User: The target is a DUF427 domain-containing protein: MSKPRLQPGPDHPITITPTGGRVTVTAGGTVVADTANALTLQEASYPPVQYIPLADVDRSLLTRSDKQTYCPYKGDAGYYSLPGAADAVWEYTDPYDAVAGIRGHVAFYPDKVELRIADRTAAG

The starting antibody Fv, numbered sequentially along each chain, is: VH: QVQLVQSGAEVKKPGASVKVSCKASGYSSTTYTINWMRQAPGQGLEWMGWILRYNGNTKYADKFQGRVTFTLDTSISTAYMELSRLRSDDTAVYYCARLVVGPDYWFEYWGQGTLVTVSS VL: DVVMTQSPLSLPVTLGQPASISCRSSQSVTIGNVDMHLHWYLQKPGQSPQLLIYKGSNRASGVPDRFSGSGSGTDFTLKISRVEAEDVGVYYCMQDLHLPHTFGQGTKLEIK

Reply: All structures and changes in binding here are predicted, not measured.

User: What does heavy-chain Y105S + light-chain M36Y + H37Y + H101Y do? Heavy-chain Y105 lies against target Y109 and hydrogen-bonds to target D111; the others make little contact.

Reply: It gives a predicted loss, so the start remains the current lead. Light-chain Y37 and Y101 hydrogen-bond to target H12 and S45, respectively, but apparently cannot offset the aromatic packing that serine gives up.

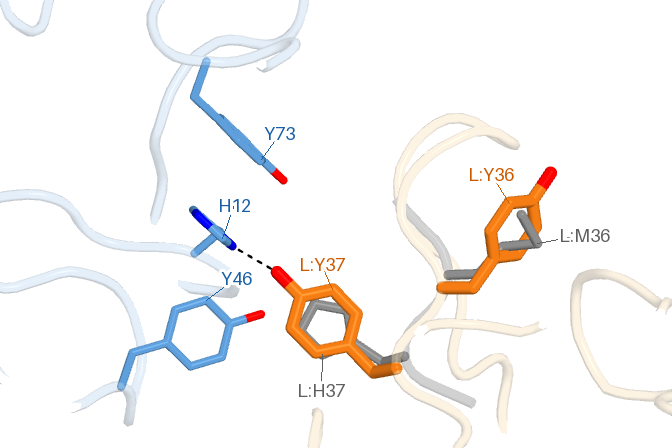
Light-chain H37Y + M36Y near target H12, Y46 and Y73, with old side chains gray, new ones orange and target residues blue. Each close-up shows one of several predicted models, with close polar atoms joined by dashes; a bond that most other predictions lack is treated as absent in the text.

User: And heavy-chain T31F + W106L + light-chain D35A? The threonine grazes target P47 and P48, the tryptophan meets target Y46, and the aspartate hydrogen-bonds to target H12 and Y73.

Reply: The predicted loss is large. Phenylalanine reaches target P110, but the antibody shifts and heavy-chain D104 loses its salt bridge to target K67. Removing the tryptophan and aspartate contacts may unseat it.

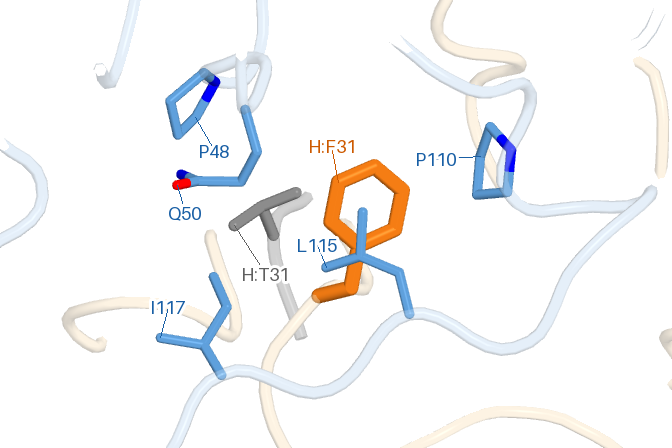
Heavy-chain T31F with target P48, Q50 and P110.

User: What about heavy-chain T30Y + W50F + Y54R + light-chain K55D? Heavy-chain Y54 rests on target T40 and P48, and light-chain K55 hydrogen-bonds to target Y46.

Reply: Predicted binding holds level, and the current lead stays. The arginine pairs with target D119 and the new tyrosine meets target R116, perhaps balancing the contacts surrendered.

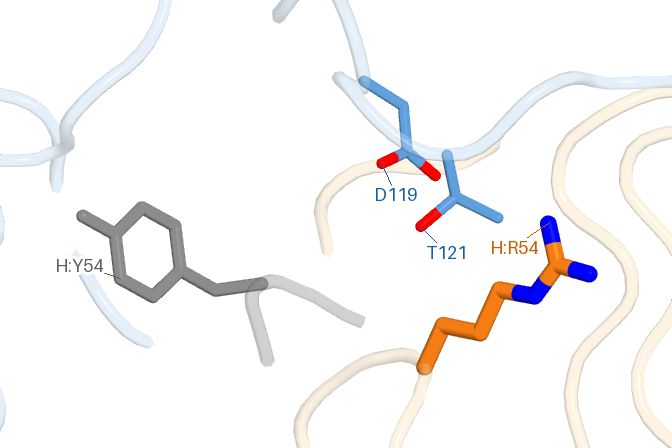
Heavy-chain Y54R with target D119 and T121.

User: How does heavy-chain T33V + V100K + Y105F fare? The original residues respectively skim target P47, contact target P110 and hydrogen-bond to target D111.

Reply: This mutant shows a large predicted loss and cannot be placed reliably. Putting a charge beside proline and removing a bonding hydroxyl are possible causes.

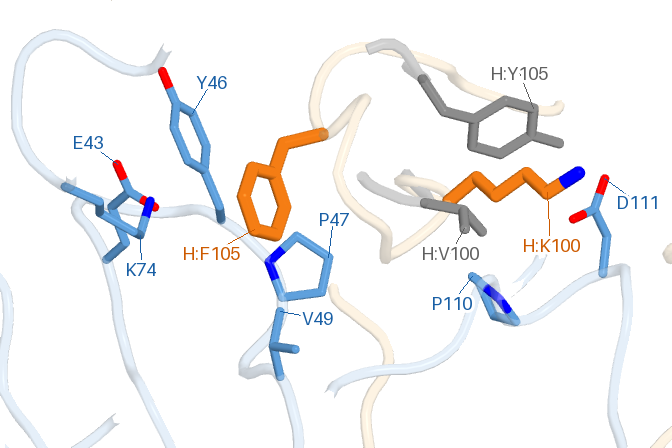
Heavy-chain Y105F + V100K with target P110 and D111.

User: And heavy-chain V100P + light-chain D35I? The valine sits on target P110, while the aspartate bonds to target H12 and Y73.

Reply: Again there is a large predicted loss, with no trustworthy structure. Isoleucine cannot supply those side-chain hydrogen bonds, and proline might distort CDR-H3.

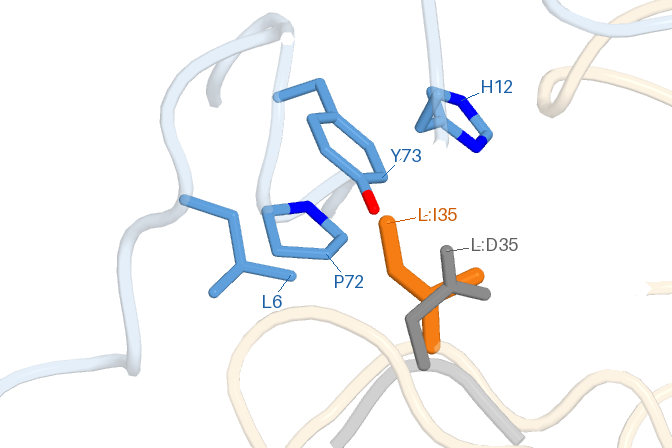
Light-chain D35I with target H12, P72 and Y73.

User: What of heavy-chain L99F + D104H + Y105V + light-chain D35L? The leucine contacts target P47; the others make polar links to target K67, Y109, D111, H12 and Y73.

Reply: A large loss is predicted, and the binding geometry is uncertain. Stripping out a salt bridge and several hydrogen bonds together is a plausible reason.

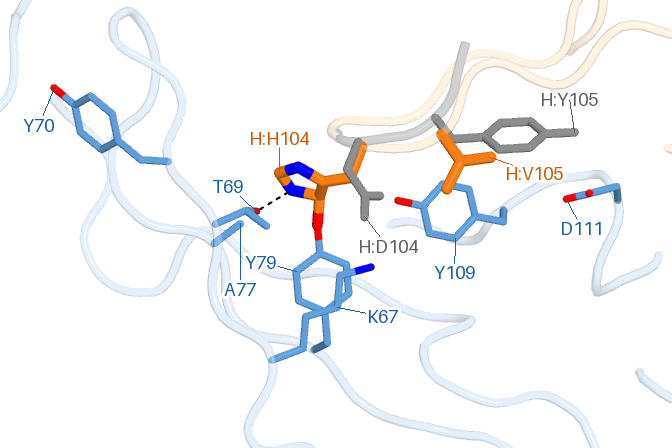
Heavy-chain D104H + Y105V with target K67, Y109 and D111.

User: How about heavy-chain T33M + F107K? The threonine only brushes target S45, Y46 and P47, and the phenylalanine has no lasting contact.

Reply: A predicted gain makes this the current lead. Methionine settles against target P47, while lysine just reaches target D111. Heavy-chain S29 and T30 also gain hydrogen bonds to the target backbone. The longer, nonpolar methionine may fit the proline surface better, though neither change is tested alone.

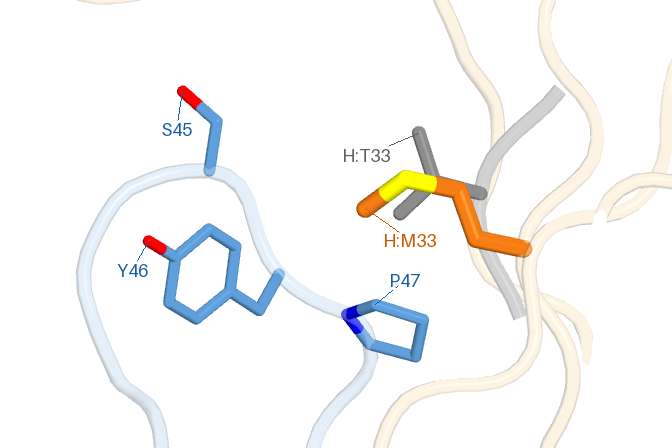
Heavy-chain T33M with target S45, Y46 and P47.

User: What happens with heavy-chain M33T + Y105S? The methionine lies on target P47, and the tyrosine on target Y109 and D111.

Reply: The result is a predicted loss. Threonine still meets target P47, but serine scarcely reaches target Y109, and heavy-chain S29 loses its bonds to the target backbone. Smaller side chains may support the loops less well.

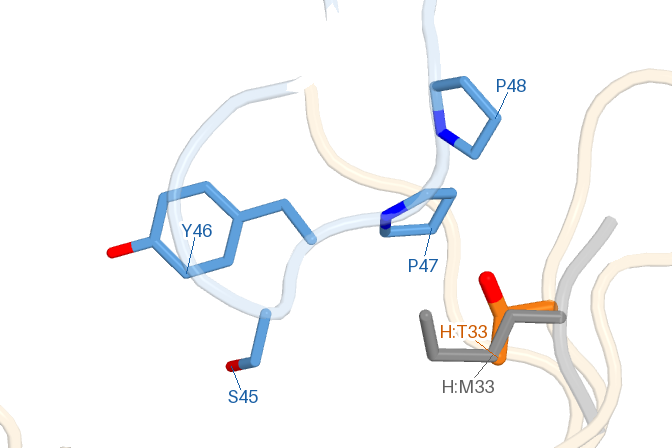
Heavy-chain M33T with target Y46, P47 and P48.

User: And heavy-chain M33I + L52N + V100Y + Y105S? These positions contact target P47, P48, P110 and Y109, respectively.

Reply: Little change is predicted, so the current lead stands. All four contacts persist, and heavy-chain Y54 gains a hydrogen bond to target T40 while heavy-chain S29 loses its bonds. New contacts seem able to compensate for losing heavy-chain Y105.

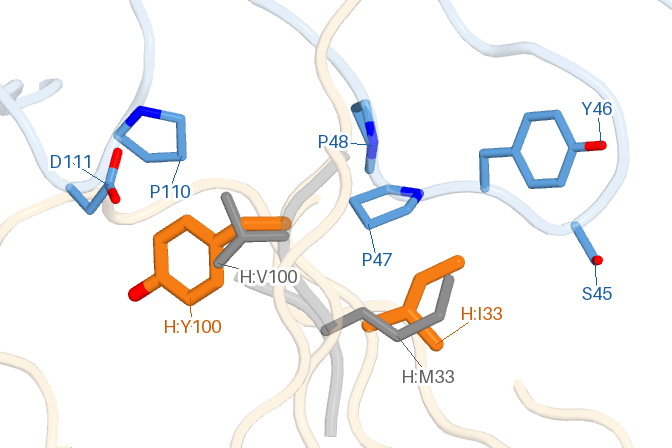
Heavy-chain M33I + V100Y with target P47 and P110.

User: What about heavy-chain Y27K + P103N + Y105H + light-chain I31V? Both tyrosines touch target D111, the proline nestles against target Y79, W90 and Y109, and the isoleucine meets target D11.

Reply: That brings a predicted loss, although asparagine hydrogen-bonds to target T69, Y79, W90 and Y92. Both tyrosines' contacts with target D111 disappear. The new bonds may not repay the cost of burying a polar group and loosening the loop.

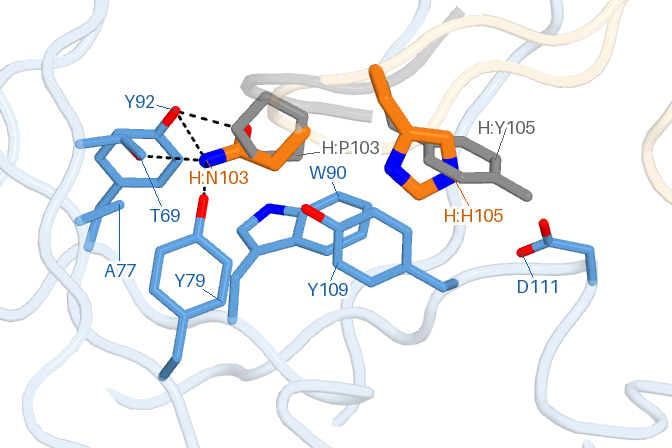
Heavy-chain P103N + Y105H with target Y79, W90, Y92 and Y109.

User: And heavy-chain S28T + M33V? The serine contacts target E114 and R116, and the methionine target P47.

Reply: These changes yield a predicted loss. Valine keeps the contact with target P47, but threonine merely grazes target L115, and heavy-chain S29 loses its hydrogen bonds. Branching near the backbone might reposition CDR-H1.

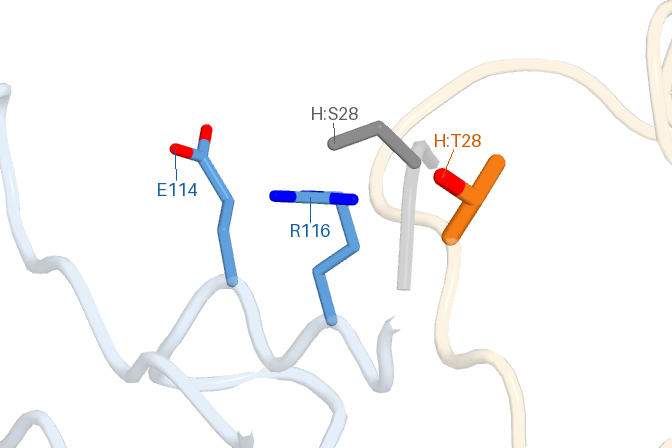
Heavy-chain S28T with target E114 and R116.

User: How does heavy-chain R53M + N55G + light-chain D96N compare? The arginine lies near the similarly charged target R116, the asparagine has no stable partner, and the aspartate skims target S45.

Reply: The prediction is essentially unchanged, and nothing carries forward. Neither new heavy-chain residue engages the target, and the possible charge repulsion seems to matter little.

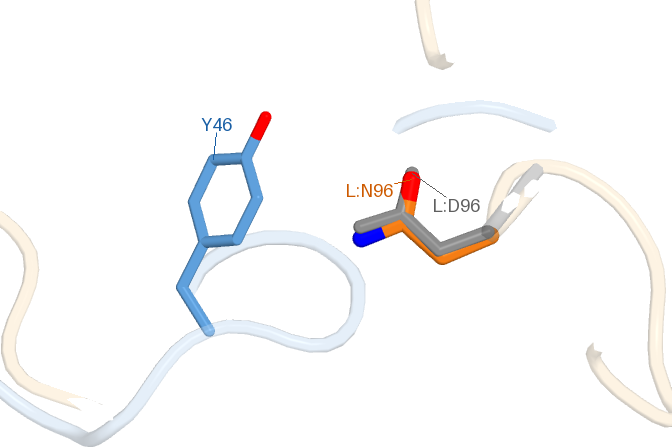
Light-chain D96N with target Y46.

User: What does heavy-chain S28R + L52K + light-chain H101Y do? The serine contacts target E114 and R116, the leucine rests on target P48, and the histidine brushes target S45.

Reply: It produces a predicted gain and becomes the current lead. Lysine retains the contact with target P48 and hydrogen-bonds to the backbone of target A44 and Y46. Arginine lies along target E114, and tyrosine against target S45. Lysine's hydrocarbon stem and amino tip plausibly suit a proline beside backbone carbonyls, but its contribution is not isolated.

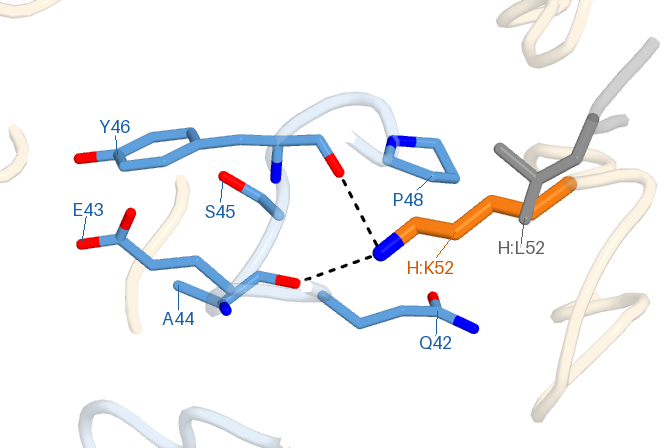
Heavy-chain L52K with target A44, Y46 and P48.

User: And heavy-chain G102F + light-chain H37Q + D96N? The glycine grazes target W90 and Y109, the histidine skims target H12 and Y46, and the aspartate hydrogen-bonds to target S45.

Reply: Here a loss is predicted. Phenylalanine contacts target Y109 and P110, but the aspartate's bond disappears, as do those from heavy-chain S29 to target P110 and V113. The bulky ring may displace neighboring contacts.

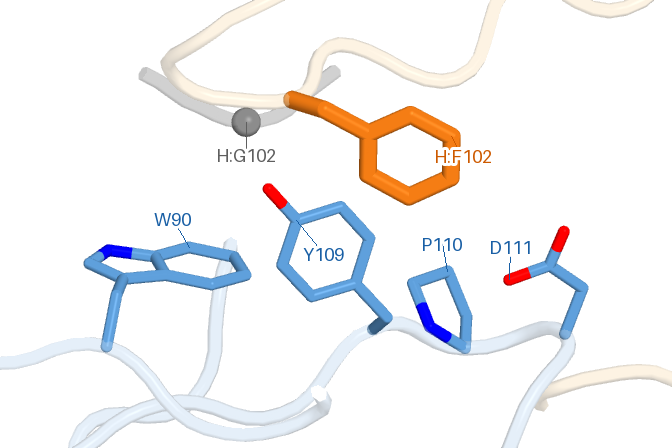
Heavy-chain G102F with target W90, Y109 and P110.

User: What of heavy-chain S29E + M33T + K52F + L99I? The serine and lysine bond to the target backbone, while the methionine and leucine cover target P47.

Reply: The mutant suffers a large predicted loss. Glutamate touches target P110 and phenylalanine target Q42, but neither side chain can donate the old hydrogen bonds. Thinner packing around target P47 probably adds to the cost.

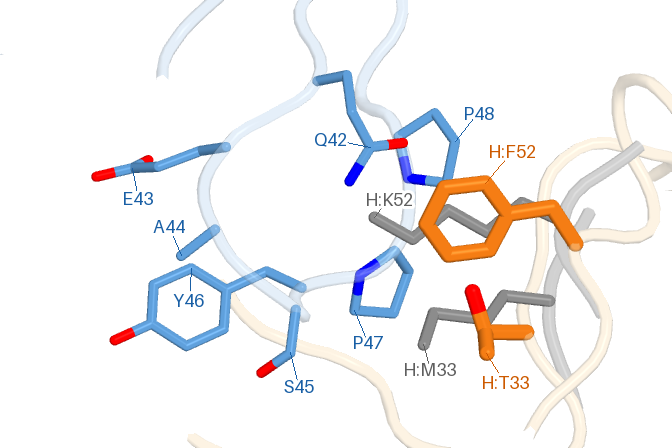
Heavy-chain K52F + M33T with target Q42, Y46 and P47.

User: How about heavy-chain N55H + G102P + E108M + light-chain M36K? The asparagine brushes target T17 and Q42, and the glycine target W90 and Y109; the others lack steady contacts.

Reply: With a predicted gain, this mutant becomes the current lead. Proline sits against target W90 and Y109, and heavy-chain R28 gains a hydrogen bond to the backbone of target K112. Proline may suit the aromatic surface and stiffen the loop, though the other changes could help without touching the target.

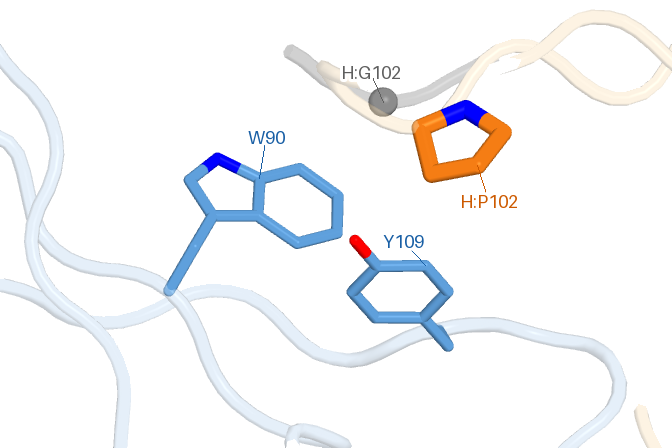
Heavy-chain G102P with target W90 and Y109.

User: And heavy-chain S29F + T30I + light-chain I31D + D35S? The heavy-chain pair bonds to the backbone around target L115; the light-chain pair contacts target L6, D11, H12 and Y73.

Reply: A large predicted loss follows. The antibody moves, and none of the new residues holds a contact, probably because anchors on both chains go at once.

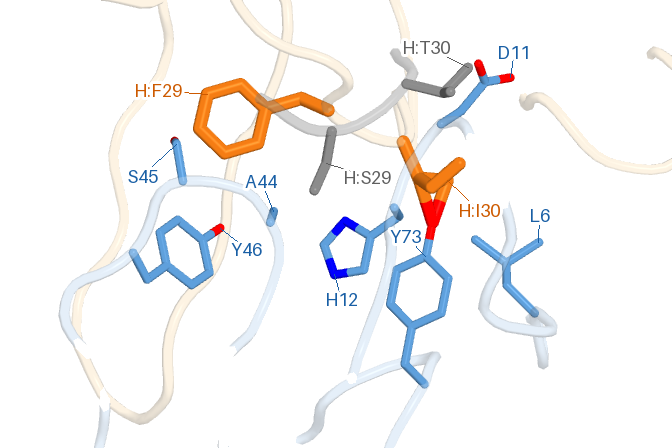
Heavy-chain S29F + T30I with target D11, H12 and Y46.

User: Which design is best overall?

Reply: It carries heavy-chain S28R + T33M + L52K + N55H + G102P + F107K + E108M and light-chain M36K + H101Y, with a confidently modelled interface and a large predicted gain over the start.

Its sequence is: VH: QVQLVQSGAEVKKPGASVKVSCKASGYRSTTYMINWMRQAPGQGLEWMGWIKRYHGNTKYADKFQGRVTFTLDTSISTAYMELSRLRSDDTAVYYCARLVVPPDYWKMYWGQGTLVTVSS VL: DVVMTQSPLSLPVTLGQPASISCRSSQSVTIGNVDKHLHWYLQKPGQSPQLLIYKGSNRASGVPDRFSGSGSGTDFTLKISRVEAEDVGVYYCMQDLHLPYTFGQGTKLEIK

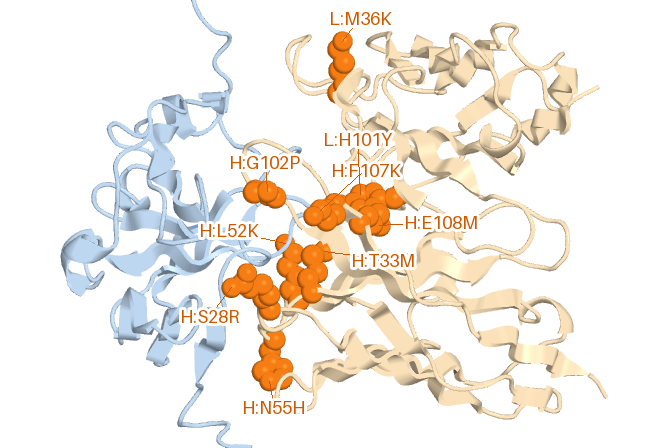
The final complex, with the target pale blue, the binder pale orange and changed side chains as orange spheres.

User: What does this target want from a binder?

Reply: The predictions favor hydrogen-bond donors facing exposed backbone: a small heavy-chain S29 for target P110, V113 and L115, and a long heavy-chain K52 for target A44 and Y46. They favor nonpolar packing on rings, with heavy-chain M33 and W106 around target Y46 and P47, and heavy-chain P102 and P103 against target W90 and Y109.

Complementary charges pair heavy-chain R28, R53, D104 and K107 with target E114, D119, K67 and D111, respectively. Heavy-chain Y105 offers a ring to target Y109 and a hydroxyl to target D111, while light-chain D35 hydrogen-bonds to target H12 and Y73.

The predictions argue against replacing light-chain D35, enlarging heavy-chain S29, or putting lysine or proline at heavy-chain position 100. Every such mutant shows a large predicted loss, although each also carries other changes, so individual effects remain inferences.